# Nanobody substitutions against a Pirellulaceae response regulator receiver protein

The target was a response regulator receiver protein from Pirellulaceae, possibly a single domain of it.

Target sequence: MKSTVLFLSGDLIFASRVRAACESADKTFSLAGRLPEELNEDVGWVIVDLSTRNGVVAELMPTVSRVCPEARVVAYGPHVQVARLKGAREAGVPTVLTRGQFDAGLSSMFAD

Starting nanobody (VHH), numbered sequentially along the chain: QVQLVESGGGSVQAGGSLRLSCAASGSTEGLGDYGWFRQAPGKEREGVAALDDEDGLTYYADSVKGRFTVSLDNAKNTVYLQMNSLKPEDTALYYCAAAQDDGSTKDGDIAKVYWGQGTQVTVSA

In silico complex, binder last:
């Protein structure tokens, strides 16, 4: 059963790059505006684009703990949006990257 | 259902300009994030420009930065791509995409992405 990468972003052109990386790693790609409170699939990653979805950060880790506690959680954003990066770290997101860091690691991110 | 219809394509000489339009119709509540993509003959489809509904932020492929501008008229549910300083390598079929988060299902609503049929842009040397 393929694990799912749940990508929370409004940047549709970057989303197509993330989808390609998921397909290369044999992962299911799902685009969403928020982390759903009920999931019927195996979510292995939750990724948040802080430029377009910073508003989900406050409830992100509590919701992950309820619905997909084994998922790897990554937030990323432009390095100039210091407050958003800091806010994600303070909310307990275990991996917070600049957009450049996320992009540079994308081709190998979803390897088992 | 949402329908996206692109218009404004055509033929133009290098250095020219075109403005593409993408009008959304149907059940458009919750429609908000937009993207322009293109596919040239023999190439993979690539992202060109995106506009985030929440903050109005725009994103561009490196190959078009400074030449293309994406914008949105919310009252008309129409997204535009202004293409200036066109080059022969901009020749492609241009597609509009839009994401809708209706937020209404208890299954944890996955954004629905809609695509237009495309409008041809041809730039001659």
């Amino acid at each position: 059963m393929k694990s799912t990468v749940l990508f929370l972003s409004g940047d549709l052109i970057f989303a197509s790059r993330v989808r390609a990386a998921c397909e290369s790693a044999d992962k299911t790609f799902s685009l969403a505006g928020r982390l759903p409170e009920e999931l019927n699939e195996d979510v292995g990653w939750v990724i948040v684009d802080l430029s377009t979805r910073n508003g989900v950060v406050a409830e992100l880790m509590p919701t992950v703990s309820r619905v997909c506690p084994e998922a790897r959680v990554v937030a990323y954003g432009p390095h100039v949006q210091v407050a958003r990066l800091k806010g994600a770290r303070e909310a307990g997101v275990p991996t917070v990257l600049t957009r450049g860091q996320f992009d540079a690691g994308l081709s190998s991110m979803f390897a088992d | 259902q949402v329908q996206l219809v692109e218009s404004g394509g055509g033929s133009v000489q290098a250095g020219g300009s075109l403005r593409l339009s993408c009008a959304a119709s149907g059940s458009t509540e919750g429609l908000g994030d937009y993207g322009w993509f293109r596919q040239a003959p023999g190439k993979e489809r690539e992202g060109v420009a995106a506009l985030d509904d929440e903050d109005g932020l725009t994103y561009y492929a490196d190959s078009v930065k400074g030449r293309f501008t994406v914008s949105l008229d919310n009252a008309k549910n129409t997204v535009y791509l202004q293409m200036n300083s066109l080059k022969p390598e901009d020749t492609a079929l241009y597609y509009c995409a839009a994401a809708q988060d209706d937020g209404s299902t208890k299954d944890g609503d996955i954004a629905k992405v809609y695509w237009g049929q495309g409008t041809q842009v041809t730039v001659s040397a």

All structures were modelled, and all binding effects were predicted from those models rather than measured.

## 1. K106P

K106P replaced a lysine in the binder's CDR3. The starting design, which served as the current lead, had no reliable pose from which to assign contacts. The variant's predicted affinity was lower than the lead's. It also lacked a reliable pose, so contacts could not explain the decline, and K106 was retained.

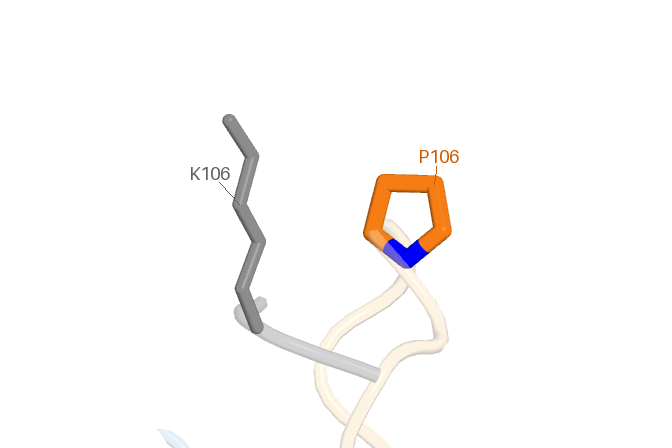
K106P, with the old binder overlaid on the new pose, the old side chain gray and the new one orange; target residues, blue elsewhere, are too distant to be drawn. These views use one predicted model apiece and draw its polar contacts as dashes; some don't hold up in repeat predictions, and the text doesn't count them.

## 2. D107K/D109G

D107K/D109G replaced two CDR3 aspartates, neither with assignable contacts. Introducing the pair greatly raised predicted binding, and the variant became the current lead. A defined pose emerged, with K107 forming a backbone-to-backbone hydrogen bond to target E37 and G109 grazing target A32 and P36. Removing negative charge near the target's acidic E37 and E38 may have eased repulsion, although neither substitution was tested alone.

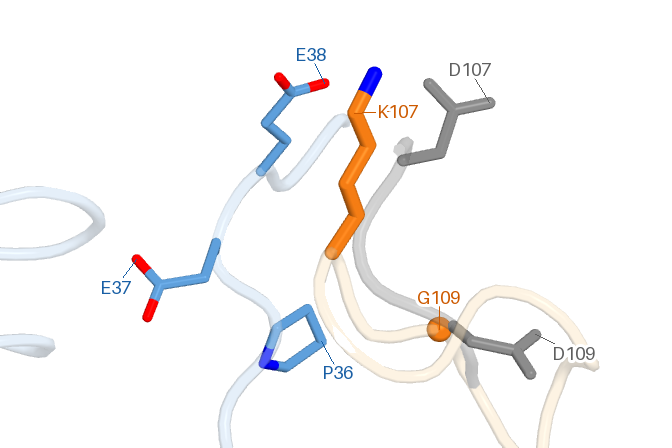
D107K/D109G near target P36, E37 and E38, with the old binder overlaid on the new pose.

## 3. V113E

Binder V113, in CDR3, made only marginal contact with target L31. With V113E, computed binding came out stronger than for the current lead, and the substitution was carried forward. E113 packed against L31 and formed a salt bridge with the target's helical R19, while binder K107 gained a hydrogen bond to target N40. Glutamate probably suited the site because its methylene groups could rest on the leucine while its carboxylate reached the arginine.

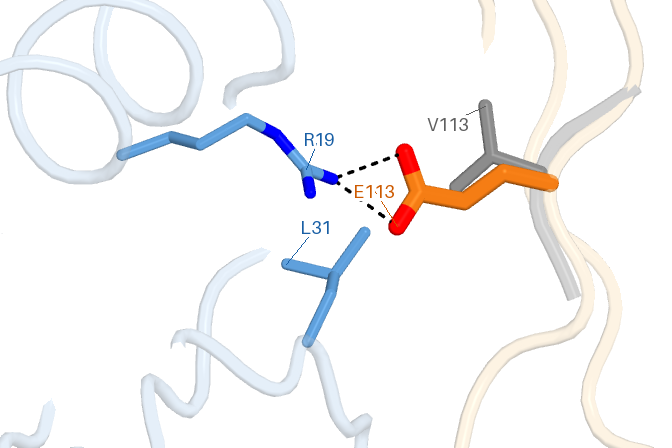
V113E with target R19 and L31.

## 4. D52L/G109I

Binder D52, in CDR2, lay against target G10 and T52, and G109 in CDR3 now shared a backbone hydrogen bond with target G33. With D52L/G109I, the binder ended up binding far worse in the prediction, and the pair was discarded.

L52 kept the aspartate's packing partners, but I109 made no stable contact. Binder G103 and A111 gained contacts with target R34 and A32, respectively, whereas binder D33 lost target L12 and binder A50 lost target D11. The larger hydrophobic side chains may have shifted the loops, but their individual effects were unresolved.

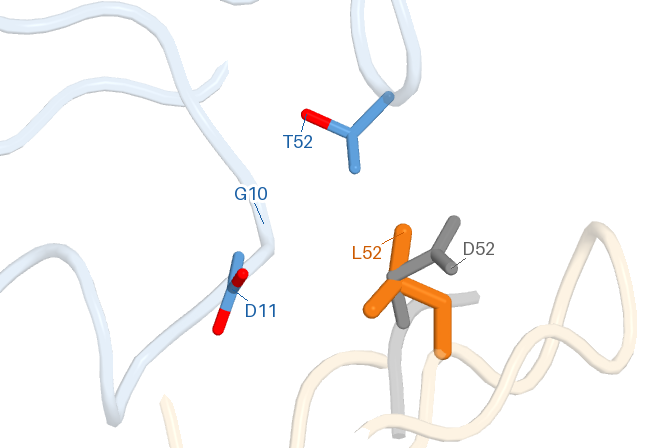
D52L with target G10, D11 and T52.

## 5. E54Y

Binder E54, in CDR2, formed a salt bridge with target R53. The E54Y variant's modelled affinity was lower than that of the current lead, so E54 stayed. Y54 found no lasting partner, and the hydrogen bonds from binder K107 to target N40 and binder G109 to target G33 disappeared. Losing a negative charge beside R53 was a likely cause.

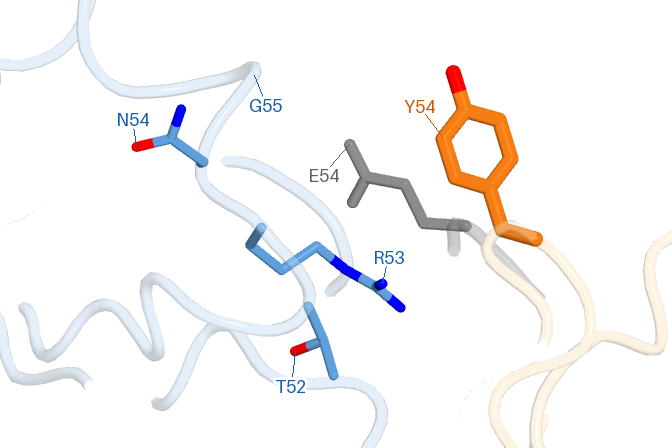
E54Y with target T52, R53, N54 and G55.

## 6. I110L/A111S

In the binder's CDR3, I110 rested on target P36, while A111 packed against the target's strand residue L31 and hydrogen-bonded to it backbone to backbone. Introducing I110L/A111S raised predicted binding, making this variant the current lead.

L110 packed against target S30 instead, and S111 preserved the alanine's interactions with L31. Binder K107 gained packing against target E37 and a salt bridge with target E38, although the hydrogen bonds to target N40 and G33 were lost. The loop may have settled more favorably along the strand, but neither substitution could be credited separately.

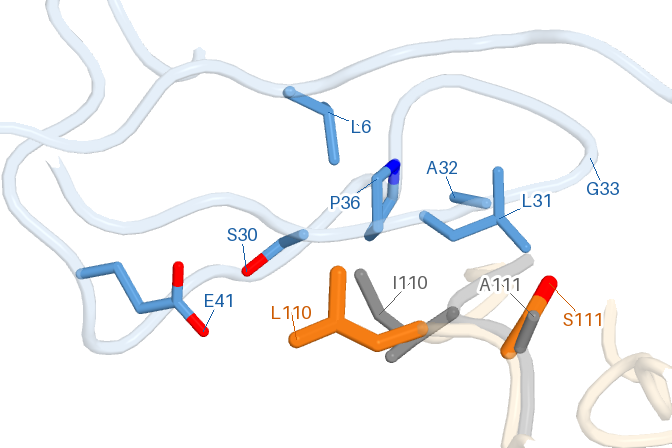
I110L/A111S with target residues including S30, L31, A32 and P36.

## 7. L51P/Y59I

In the binder's CDR2, L51 only brushed target G10, whereas Y59 packed against target D11 and T52. With L51P/Y59I, computed binding came out much weaker than for the current lead, and neither substitution was kept.

P51 had no persistent contact, and I59 reached only D11. Binder D33, F37 and A50 also lost their packing against target L12, S16 and I13, respectively. Proline may have distorted the backbone leading into the loop, or isoleucine may have been too short to replace the aromatic ring.

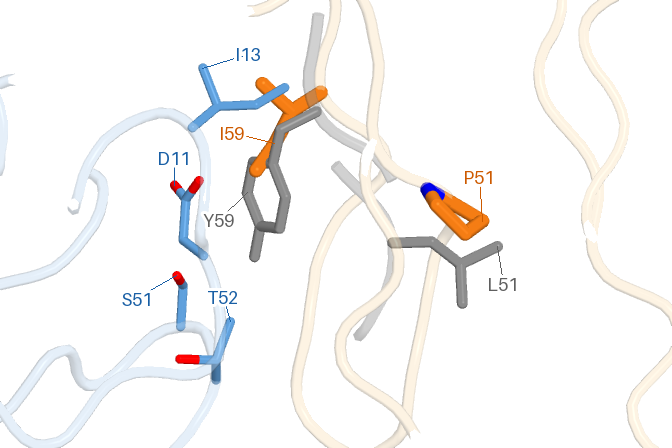
L51P/Y59I with target D11, I13, S51 and T52.

## 8. G35R

Binder G35, in CDR1, lightly touched the target's helical L12. With G35R, the binder ended up with far worse predicted binding, and glycine was retained. The variant could not be placed reliably on the target. There was probably no room for a long, charged side chain where the binder approached this hydrophobic residue.

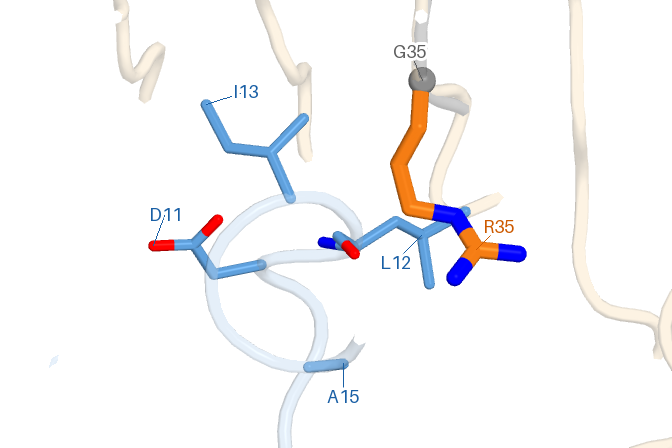
G35R overlaid on the earlier design's pose, with target D11, L12, I13 and A15.

## 9. G35D/E113R

G35D/E113R altered both the binder glycine beside target L12 and the glutamate that engaged target R19 and L31. The variant's predicted affinity was far below that of the current lead, which remained unchanged. No dependable pose was obtained. Aspartate may have crowded L12 with a charged group, and arginine may have repelled R19; either could have accounted for the loss.

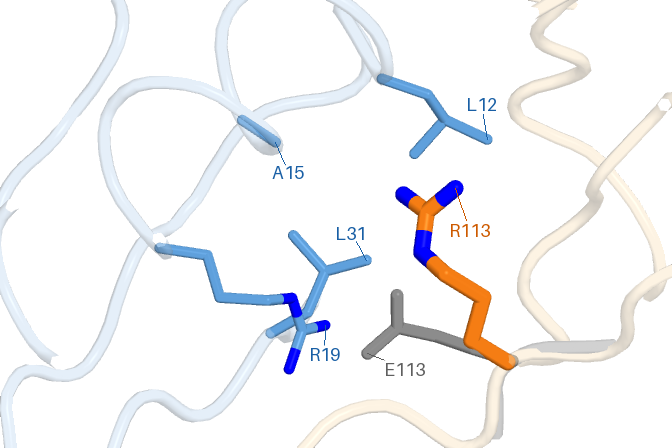
E113R overlaid on the earlier design's pose, with target L12, A15, R19 and L31.

## 10. E113D

E113D shortened the binder side chain that paired with target R19 and packed against target L31, while preserving its charge. Introducing it sharply lowered predicted binding, so E113 stayed. The model no longer gave a well-defined pose. Negative charge alone appeared insufficient: aspartate probably lacked the reach to pair with R19 and offered L31 less nonpolar surface than glutamate or the original valine.

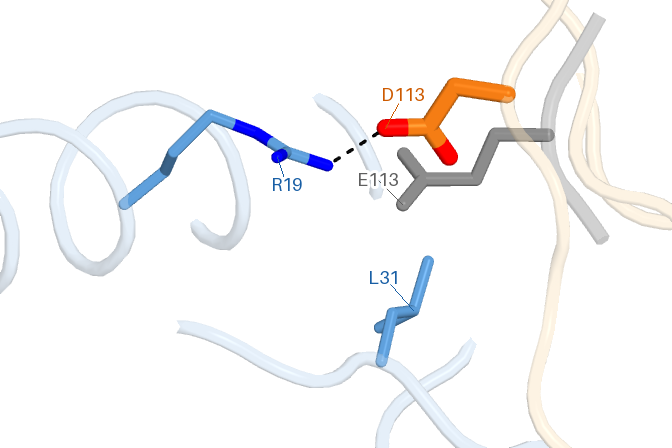
E113D with target R19 and L31.

## 11. D33E/E113Q

Binder D33, in CDR1, packed against target G10 and L12 and formed a salt bridge with target R53, while E113 engaged target R19 and L31. With D33E/E113Q, modelled binding came out far weaker than for the current lead, and the pair was dropped. The binder's placement became uncertain. Glutamine could not form the R19 salt bridge, and the longer E33 may have fitted poorly, but the effects could not be separated.

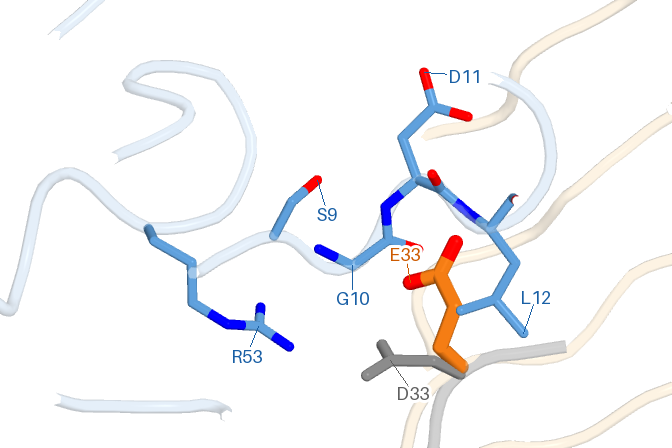
D33E overlaid on the earlier design's pose, with target S9, G10, D11, L12 and R53.

## 12. S111D/E113A

Binder S111 and E113 both packed against target L31, with S111 adding a backbone hydrogen bond and E113 the salt bridge to target R19. With S111D/E113A, the binder was predicted to bind much worse, and the current lead stood. No reliable pose remained. Alanine could not pair with R19, and D111 would have put a charge against a hydrophobic side chain, so both may have contributed.

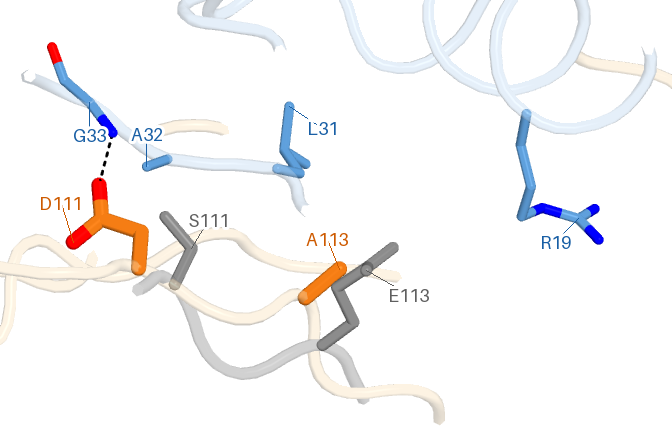
S111D/E113A with target R19, L31, A32 and G33.

## 13. D52S

In the current lead, binder D52 packed against target T52 and formed a salt bridge with target R53. The D52S variant's computed affinity was higher, and it became the new lead.

S52 packed against target G10, and binder L57 gained contact with target S51. The salt bridge was apparently dispensable, perhaps because binder D33 also paired with R53. A smaller, neutral residue may have let CDR2 sit closer, an interpretation compatible with the poor result of the variant containing L52.

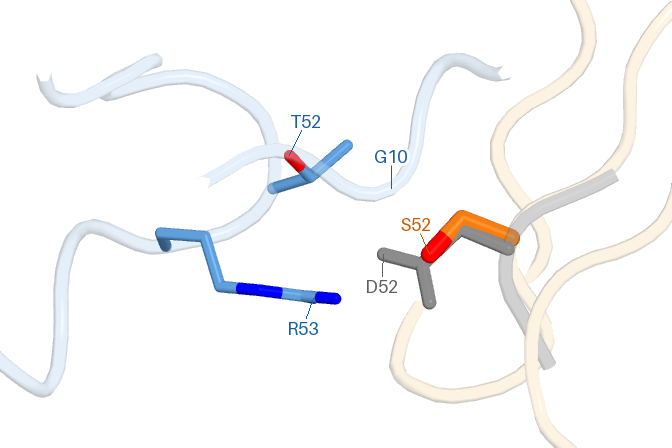
D52S with target G10, T52 and R53.

## 14. G109N

Binder G109 made only glancing contact with target A32 and P36. Introducing G109N left predicted binding essentially intact, and the current lead kept its glycine. N109 skimmed the same residues. Asparagine can adopt some backbone conformations otherwise typical of glycine, which may explain why it was tolerated.

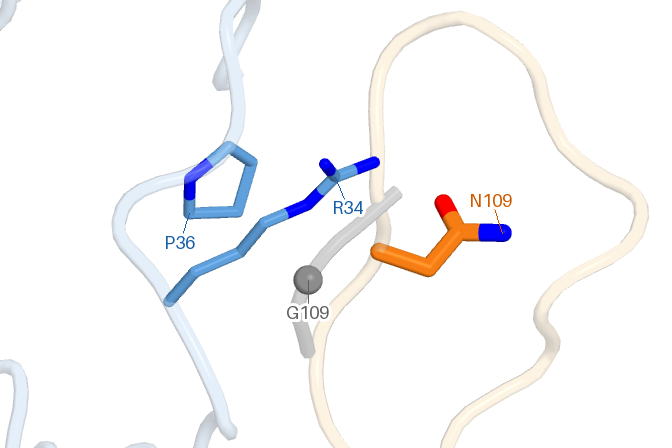
G109N with target R34 and P36.

## 15. G109P/S111A

Binder G109 sat loosely beside target A32 and P36, and S111 held target L31 through packing and a backbone hydrogen bond. With G109P/S111A, predicted binding came out much weaker than for the current lead, and the pair was not adopted.

P109 made no stable contact, A111 preserved the L31 interactions, and binder G108 gained a backbone hydrogen bond to target E38. Because earlier leads had accommodated A111, a proline-induced constraint on the loop was the more plausible cause, though it was not tested alone.

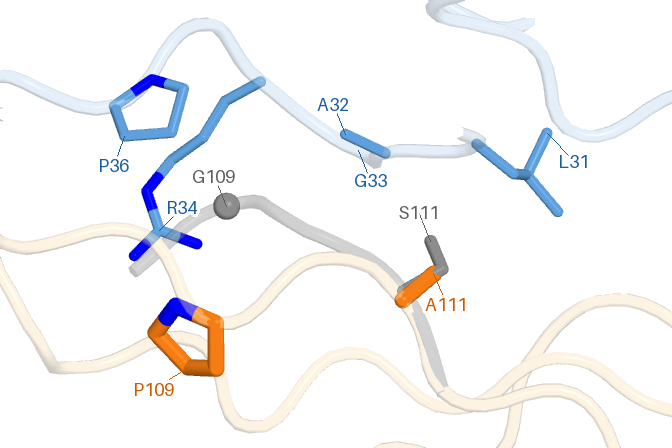
G109P/S111A with target L31, A32, G33, R34 and P36.

## 16. A50V

Binder A50, in CDR2, packed against the target's helical I13. With A50V, the binder ended up binding worse in the prediction, so alanine was retained.

V50 touched target D11, L12 and I13. Binder F37 moved from target S16 to L12, binder L57 gained target T52, and binder D55 formed a salt bridge with target R84. However, binder D33 lost target L12 and binder Y59 lost target T52. Despite the new contacts, the branched side chain probably displaced an already close fit.

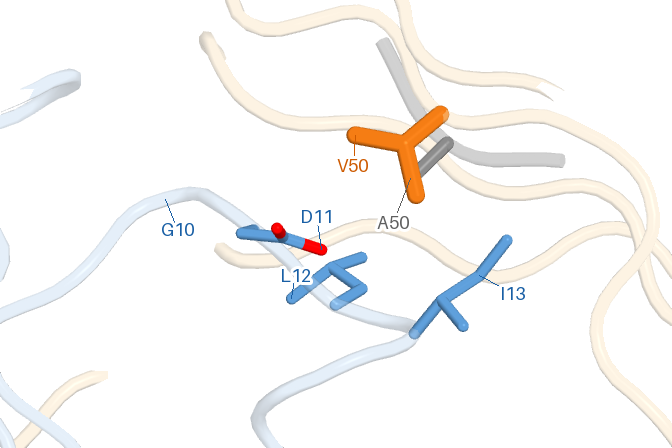
A50V with target G10, D11, L12 and I13.

## Final design and features favored by the target

The best design, from trial 13, carried D52S/D107K/D109G/I110L/A111S/V113E. It had a confidently modelled interface and far better predicted binding than the starting nanobody.

Final sequence: QVQLVESGGGSVQAGGSLRLSCAASGSTEGLGDYGWFRQAPGKEREGVAALSDEDGLTYYADSVKGRFTVSLDNAKNTVYLQMNSLKPEDTALYYCAAAQDDGSTKKGGLSKEYWGQGTQVTVSA

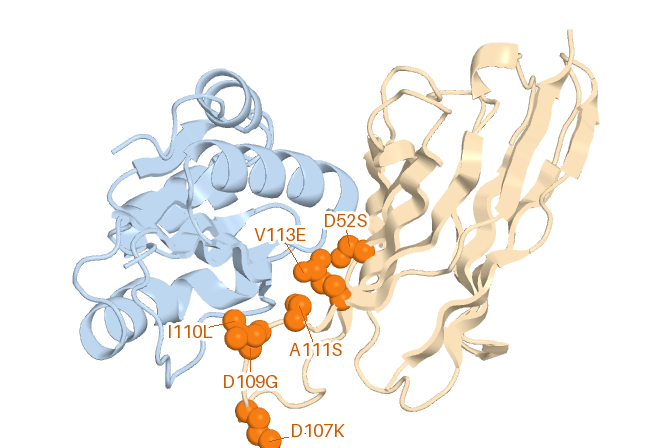
The final complex, with the target pale blue, the binder pale orange and side chains that differ from the start as orange spheres.

At the target's strand and adjacent helix, the predictions favored glutamate at binder position 113, long enough to pack against target L31 and pair with target R19. Even aspartate was a poor replacement. Binder position 111 accommodated a small residue, serine or alanine, with its backbone bonded to L31.

Around target G10 to S16, the predictions favored a close fit, with small binder residues G35, A50 and S52, while binder F37 packed against target I13 and S16 and binder A99 against target L12. Binder Y59 covered target D11, I13 and T52, and binder L57 met target S51. Near target R53, the favored arrangement kept binder D33 and E54 acidic but position 52 small and neutral. Near the target's acidic E37 and E38, binder K107 with G109 was preferred to the original aspartates, and asparagine was also tolerated at 109.

The predictions argued against added bulk at binder positions 35 and 50, tyrosine at 54 and proline at 106. Proline at 51 or 109 and large hydrophobic residues at 52 or 109 were also suspect, although these appeared only in paired substitutions.